Substitutions in a nanobody designed against a Neisseriales helix-turn-helix protein

The target is a helix-turn-helix domain protein from Neisseriales, possibly one domain of it: MPKRNLLKLSPLPIEARFALEALGERITQARKERRLSQREVAEMLGISKTTYVSIEHGRDSAQIGHYARAVWLLDVPGTFLPVPEDDVLALEKGKP

The starting nanobody, numbered sequentially along its chain: EVQLVESGGGLVQAGGSLRLSCVASGIIVRLVPMAWYRQPPGNERDWVATIAGEQLNYADSVKGRFTVSRDNAKNTLYLQMNSLEPEDTATYYCWDIQRNIWGQGTLVTVSS

Here is the predicted structure of the unmutated complex.
Amino acid sequence: MPKRNLLKLSPLPIEARFALEALGERITQARKERRLSQREVAEMLGISKTTYVSIEHGRDSAQIGHYARAVWLLDVPGTFLPVPEDDVLALEKGKP
Amino acid sequence: EVQLVESGGGLVQAGGSLRLSCVASGIIVRLVPMAWYRQPPGNERDWVATIAGEQLNYADSVKGRFTVSRDNAKNTLYLQMNSLEPEDTATYYCWDIQRNIWGQGTLVTVSS
Repeated sequence: MPKRNLLKLSPLPIEARFALEALGERITQARKERRLSQREVAEMLGISKTTYVSIEHGRDSAQIGHYARAVWLLDVPGTFLPVPEDDVLALEKGKP
Repeated sequence: EVQLVESGGGLVQAGGSLRLSCVASGIIVRLVPMAWYRQPPGNERDWVATIAGEQLNYADSVKGRFTVSRDNAKNTLYLQMNSLEPEDTATYYCWDIQRNIWGQGTLVTVSS
């Protein structure tokens, strides 16, 4: 049973690609509103500029964790955040 | 209403130390990403350091000399600056990154 390109992925369905590109553009806008360069954000996140640029382009090869950090840092709405306060408290206590 | 008030700046000799404070209200410092920036006279603001959760990141120019810390009971962010050089002369700002709110700044002057 061959897996679908274990080293190279099939192209994303177009709607998923548009979703990532739209997310990347919202991250870009949030950075620009704060007058930050791409290099500055990359440094704040502890990642390479090249990695950060790939996030702003919506690349599916970028780690989801890097997207989450950028979205959190720049307060990009309508994605992973905000986390409801009850969920934050439960995670801190280790209880749902 | 978020407010950030920096203090602790002043005149110091090269090689000396200062600790800056940023007292916050309207946010809980331990829960949000905060940064220190500085603006040298006549220049653009430069990133100094960021504290985000348990992660600390520093600009290469200050690594090993500057340390960020928090006092959660006082809701205060600190910047400990050691081995100061004239190039560190700037107005220092704390910044609530998510809300894009800056303090008014505190001036640090390092003389030779």

Every structure and outcome here was computed, and none was measured in a lab.

The first mutant, Val32→Pro in CDR1, was predicted to help binding. Valine had only grazed the target's Trp72, and proline made no lasting contact. Elsewhere, the binder's Val29 reached the target's Glu85 and Leu89, while hydrogen bonds were lost from binder Tyr37 and Gln55 and gained at Asn57. Proline restricts the backbone, so the benefit may have come from reshaping the loop. This mutant became the template.

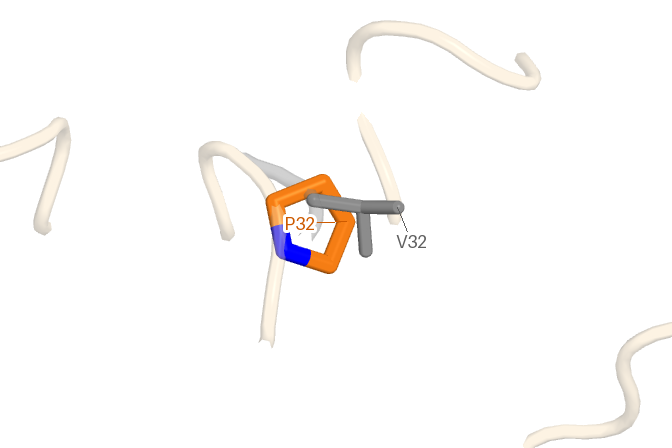
Val32→Pro, with the old side chain in gray and the new in orange; target residues, blue in these close-ups, are too distant to appear here. Each close-up shows one of several predicted models, with close polar atoms joined by dashes; a bond that most other predictions lack is treated as absent in the text.

Against that template, Gln55→Arg in CDR2 with Ile97→Leu and Asn100→Asp in CDR3 was predicted to make a far poorer binder. Gln55 had rested against the target's Leu45 and Gly46. Ile97 had touched the target's Met44 and Leu73 while its backbone hydrogen-bonded to Arg34, which the binder's Asn100 also contacted. The mutant could not be placed reliably on the target, so no single substitution could be blamed. The template stayed.

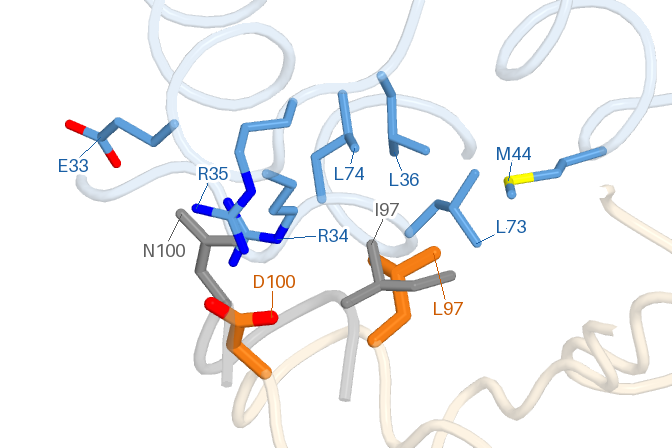
Ile97→Leu and Asn100→Asp, with target residues including Arg34, Met44 and Leu73.

With Val29→Arg in CDR1 and Thr50→Phe in CDR2, predicted binding was enhanced. Threonine had contacted only the target's Met44, whereas phenylalanine covered Glu43 too. A broad ring plausibly suits the greasy methionine and the carbon stem of glutamate. Arg29 gave up valine's packing and merely brushed the target's Glu85 and Glu92, though its charge complemented theirs. Either substitution could have contributed, and both were carried forward.

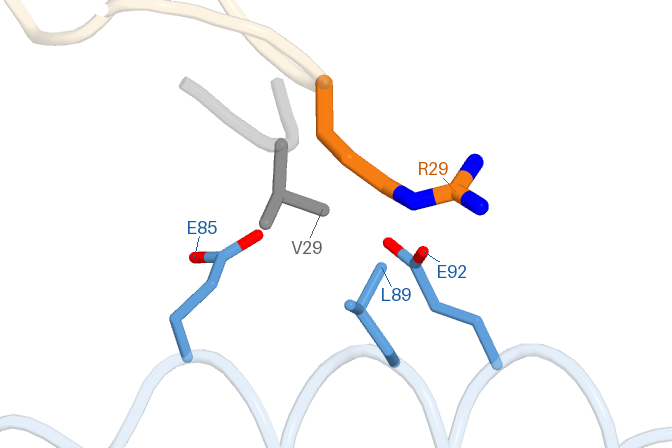
Val29→Arg, with the target's Glu85, Leu89 and Glu92.

When Pro33→Ala in CDR1, Gly53→Met in CDR2 and Gln98→Arg in CDR3 were introduced, the computed verdict was improvement. Arg98 preserved glutamine's hydrogen bonds to the target's Arg34 and Trp72 backbone, lay against Trp72 and Leu73, and added a salt bridge to Asp75. Met53 gave the target's Trp72 a hydrophobic partner where glycine had offered almost nothing. Ala33 stayed on that ring but let go of Leu73, and the binder's Pro32 now met the ring too. The salt bridge and fuller cover of the tryptophan were likely reasons, and all three substitutions entered the template.

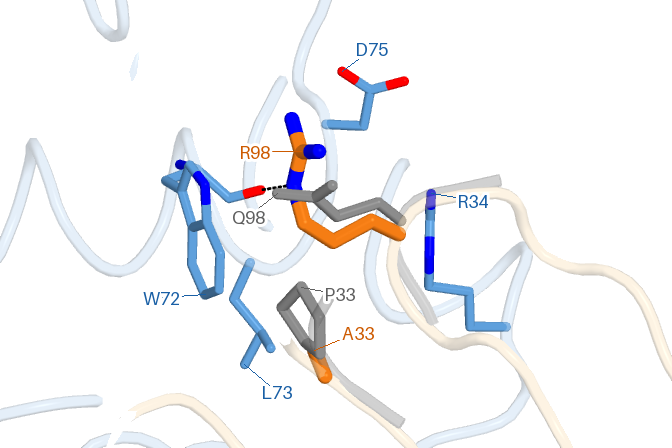
Gln98→Arg and Pro33→Ala, with the target's Arg34, Trp72, Leu73 and Asp75.

The combination of Ala52→Ile in CDR2 and Trp95→Tyr in CDR3 helped binding in the prediction. Alanine had scarcely reached the target, while isoleucine settled against its Met44 and Trp72, hydrophobic residues on separate helices. Tyr95 largely surrendered tryptophan's contact with the target's Arg34 and Leu36, and the framework's Tyr37 regained a hydrogen bond to target Glu40. Better filling at position 52 may have outweighed the loss at 95. The pair was kept.

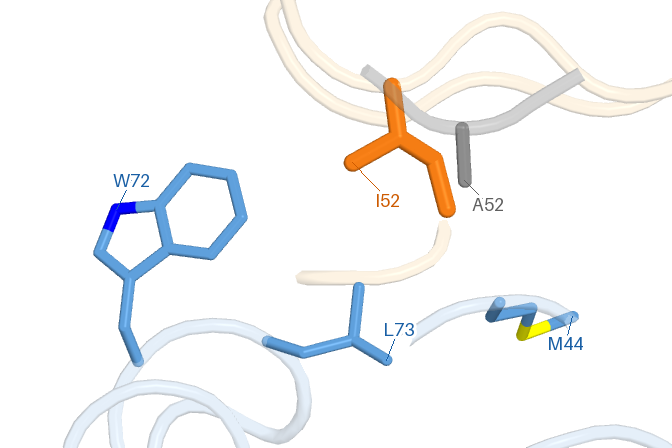
Ala52→Ile, with the target's Met44, Trp72 and Leu73.

Relative to the new template, Ile97→Ser and Asn100→Val in CDR3 were expected to leave a much poorer binder. No dependable arrangement of the complex emerged. Serine is small and polar, and probably could not replace isoleucine against the target's Met44 and Leu73, while valine removed an amide beside its Arg34. The earlier mutant altered at both positions had fared similarly, so their roles remained entangled. Neither substitution was retained.

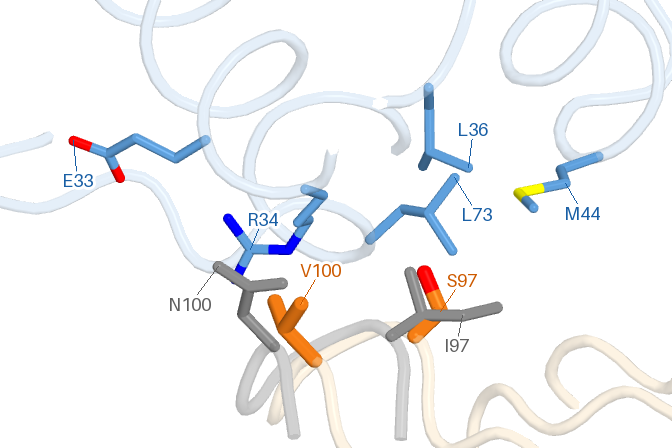
Ile97→Ser and Asn100→Val, with target residues including Arg34, Met44 and Leu73.

With Pro32→Gly in CDR1 and Arg98→Asn in CDR3, modelled binding was reduced. Glycine nearly lost touch with the target's Trp72 and may have loosened the loop. Asn98 still hydrogen-bonded to the target's Arg34 and to its backbone at Trp72, and added a bond to the Leu73 backbone, but the salt bridge to Asp75 was gone. Either loss could have mattered, and the template was unchanged.

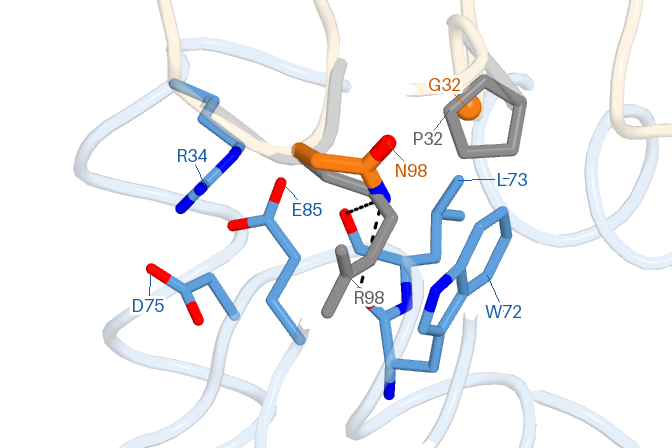
Arg98→Asn and Pro32→Gly, with target residues including Arg34, Trp72 and Asp75.

When Arg98→Ile was introduced alone, the predicted result was severe impairment. Isoleucine kept the main-chain hydrogen bond to the target's Arg34 and sat against Trp72, Leu73 and Asp75. Its hydrocarbon side chain, however, could form neither the salt bridge nor the hydrogen bond to the Trp72 backbone. Packing was apparently no replacement for those polar interactions, and arginine stayed.

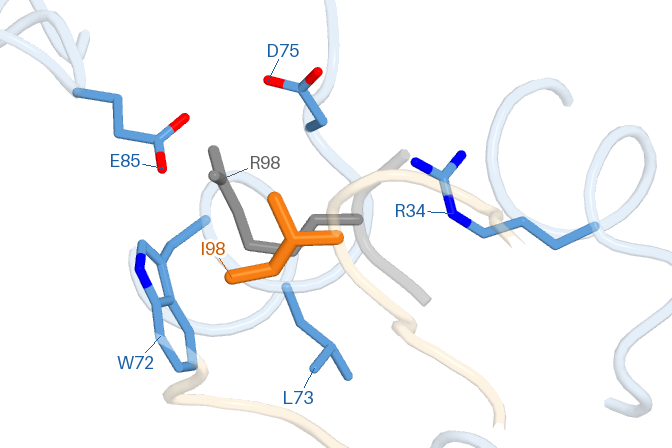
Arg98→Ile, with target residues including Trp72, Leu73 and Asp75.

The Arg29→Pro and Asn100→Val mutant, altered in CDR1 and CDR3, was predicted to hurt binding badly. Proline maintained contact with the target's Leu89 and removed a positive charge near its Lys93, while valine still leaned on the target's Arg34. These contacts did not explain the drop. Every mutant replacing Asn100 had done very poorly, although always alongside other substitutions. This one was discarded.

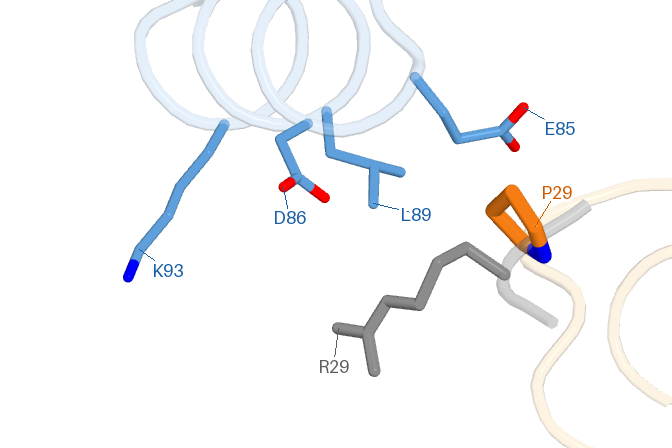
Arg29→Pro, with target residues including Leu89 and Lys93.

Compared with the template, Arg29→Leu in CDR1 and Arg98→Ser in CDR3 gave a poorer predicted binder. Leucine touched the target's Leu89 just as arginine had. Ser98, like asparagine before it, hydrogen-bonded to the target backbone at Trp72 and Leu73, but it lost the packing there and the salt bridge to Asp75. Small polar residues seemed to do only part of arginine's job. The template stood.

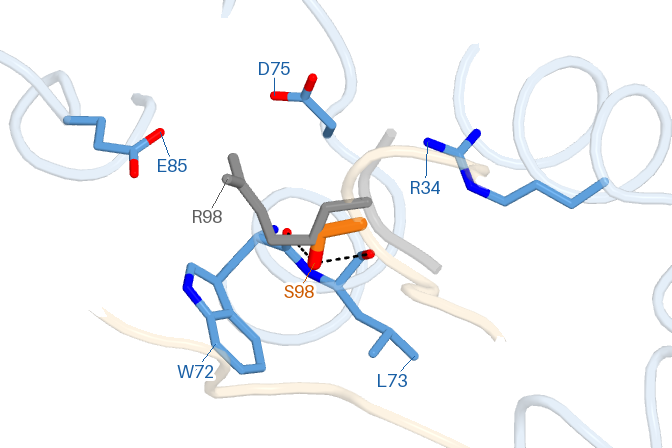
Arg98→Ser, with target residues including Trp72, Leu73 and Asp75.

With Ile52→Arg and Asn57→His in CDR2, binding was presumably much reduced, going by the prediction. Arg52 stayed against the target's Trp72 and reached Leu45, but traded packing against Met44 for a hydrogen bond to its backbone. It also brought a positive charge close to the target's Arg69, a likely penalty. His57 lost asparagine's faint touch on target Glu43. Both substitutions were dropped.

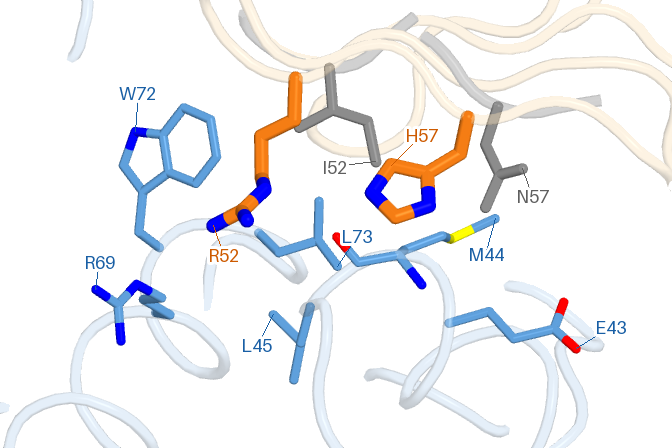
Ile52→Arg and Asn57→His, with target residues including Glu43, Met44, Arg69 and Trp72.

For Gln55→Pro in CDR2, the computed verdict was heavy impairment. Neither the template's glutamine nor the proline held a consistent contact with the target, so the interface offered no explanation. Proline lacks a backbone amide hydrogen and permits few conformations, and it may have distorted the loop carrying the binder's Ile52 and Met53. Glutamine remained.

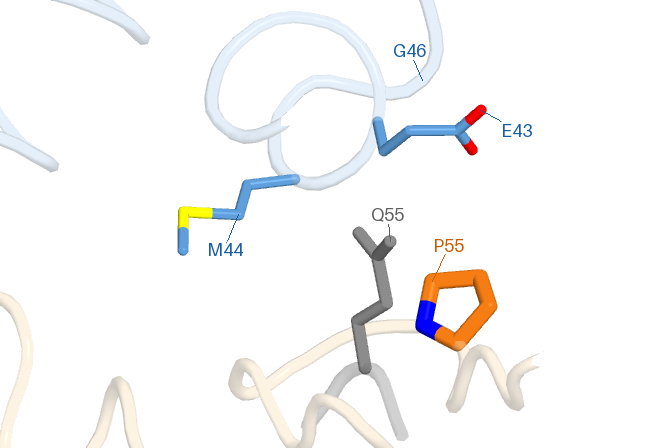
Gln55→Pro, with the target's Glu43, Met44 and Gly46.

The Pro32→Lys substitution in CDR1 was predicted to be about neutral for binding. Lysine lay against the target's Trp72 as proline had, probably using the carbon stretch of its side chain. Elsewhere, the binder's Arg29 left target Leu89, and its Asp46 drew near the similarly charged target Glu40. Proline was apparently not essential in this setting, but with no clear gain the template kept it.

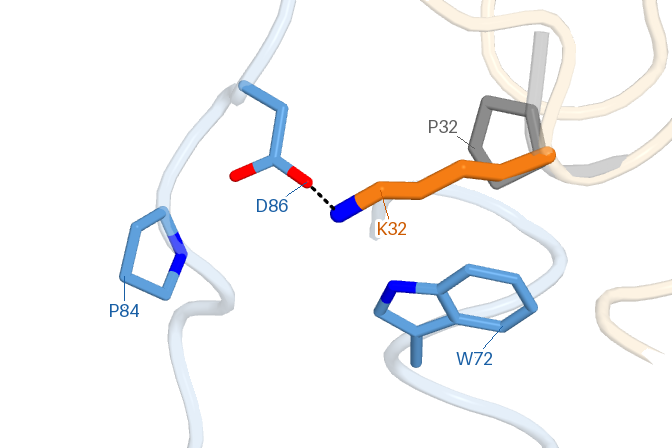
Pro32→Lys, with the old binder laid onto the new pose and the target's Trp72, Pro84 and Asp86.

Against the template, Arg29→His, Phe50→Ile and Tyr95→Thr, one in each CDR, were expected to yield a poorer binder. Histidine preserved the contact with the target's Leu89. Ile50 held on to target Met44 but no longer covered Glu43, and Thr95 lost tyrosine's light touch on target Arg34 and Leu36. The framework picked up contacts, including a salt bridge from its Asp46 to target Arg39, but these may not have made up for losing the aromatic rings. None of the substitutions was adopted.

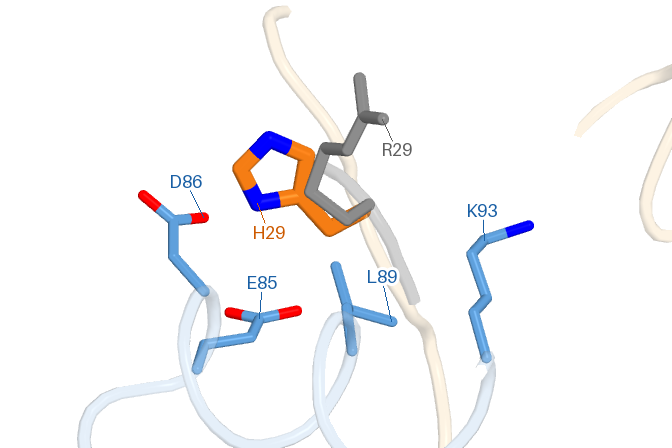
Arg29→His, with target residues including Glu85, Leu89 and Lys93.

With Phe50→Leu and Ile52→Arg in CDR2, predicted binding fell sharply. Leu50 contacted the target's Met44 without reaching Glu43, as isoleucine and threonine had at this position. Arg52 again exchanged packing against Met44 for a hydrogen bond to its backbone. This time no close approach to the target's Arg69 appeared, so lost hydrophobic cover of Met44 was a better shared explanation for the Arg52 mutants than repulsion. The template was retained.

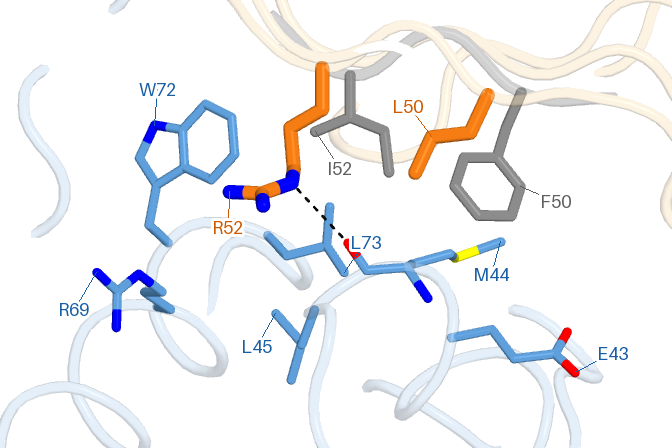
Ile52→Arg and Phe50→Leu, with target residues including Glu43, Met44 and Trp72.

When Arg98→Ala and Arg99→Lys were introduced in CDR3, the modelled outcome was a large impairment. Alanine kept only the main-chain hydrogen bond to the target's Arg34, giving up the interactions with Trp72, Leu73 and Asp75. Lys99 lost a marginal contact with target Glu85. Position 98 was the likelier cause, since both nonpolar replacements there accompanied steeper declines than the small polar ones. Both arginines stayed.

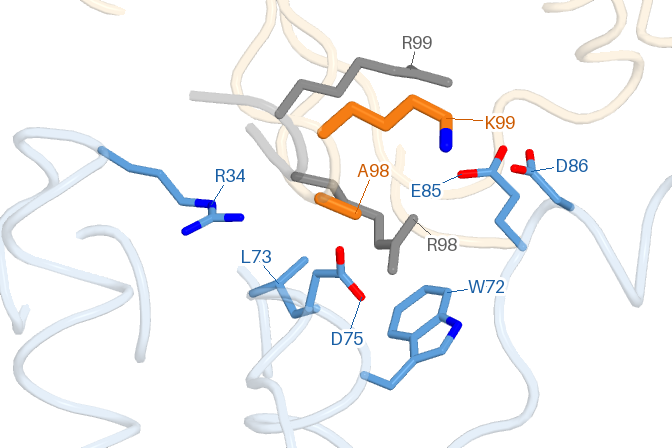
Arg98→Ala and Arg99→Lys, with target residues including Trp72, Asp75 and Glu85.

The Met34→Ile substitution in CDR1 was predicted to help binding. Neither side chain engaged the target consistently, but the framework's Tyr37 now lay against target Met44, and its Trp47 hydrogen-bonded to target Glu43. These gains came despite the binder's Arg29 leaving target Leu89 and its Asp46 nearing target Glu40. The branched isoleucine may have adjusted the nanobody's internal packing and so its fit. It was carried forward.

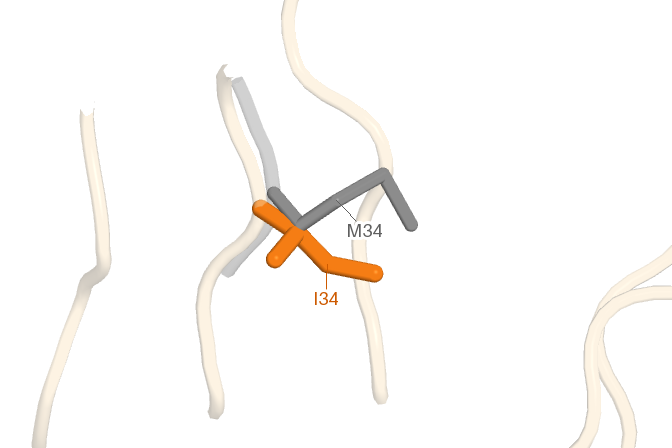
Met34→Ile, with no target residue near enough to be drawn.

That mutant was the best design overall, ranking far above the start with a confidently predicted interface. It carried Val29→Arg, Val32→Pro, Pro33→Ala, Met34→Ile, Thr50→Phe, Ala52→Ile, Gly53→Met, Trp95→Tyr and Gln98→Arg.

Its sequence was: EVQLVESGGGLVQAGGSLRLSCVASGIIRRLPAIAWYRQPPGNERDWVAFIIMEQLNYADSVKGRFTVSRDNAKNTLYLQMNSLEPEDTATYYCYDIRRNIWGQGTLVTVSS

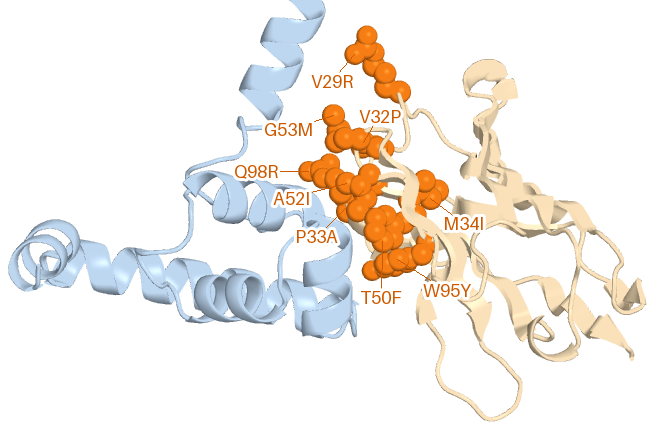
The whole final complex, with the target in pale blue, the binder in pale orange and side chains that differ from the start as orange spheres.

The predictions favored hydrophobic cover for the target's Met44, Trp72 and Leu73. On the binder, that meant an aromatic ring at 50 spanning Glu43 and Met44, isoleucines at 52 and 97, and Pro32, Ala33 and Met53 around Trp72, with lysine also tolerated at 32. Most of these were tested in combinations, so their individual worth remained uncertain.

Polar contacts bordered that patch. The clearest preference was arginine at binder position 98, which could both hydrogen-bond to the target's Trp72 backbone and pair with Asp75. The binder's backbone at 97 and 98 held the target's Arg34, with Asn100 alongside, while framework Tyr37, Asp46 and Trp47 met the target's Glu40, Arg39 and Glu43, respectively. Isoleucine at binder position 34 was favored without direct contact. The predictions argued against nonpolar or short side chains at 98, arginine at 52, proline at 55, smaller residues at 50, and replacing Ile97 and Asn100 together.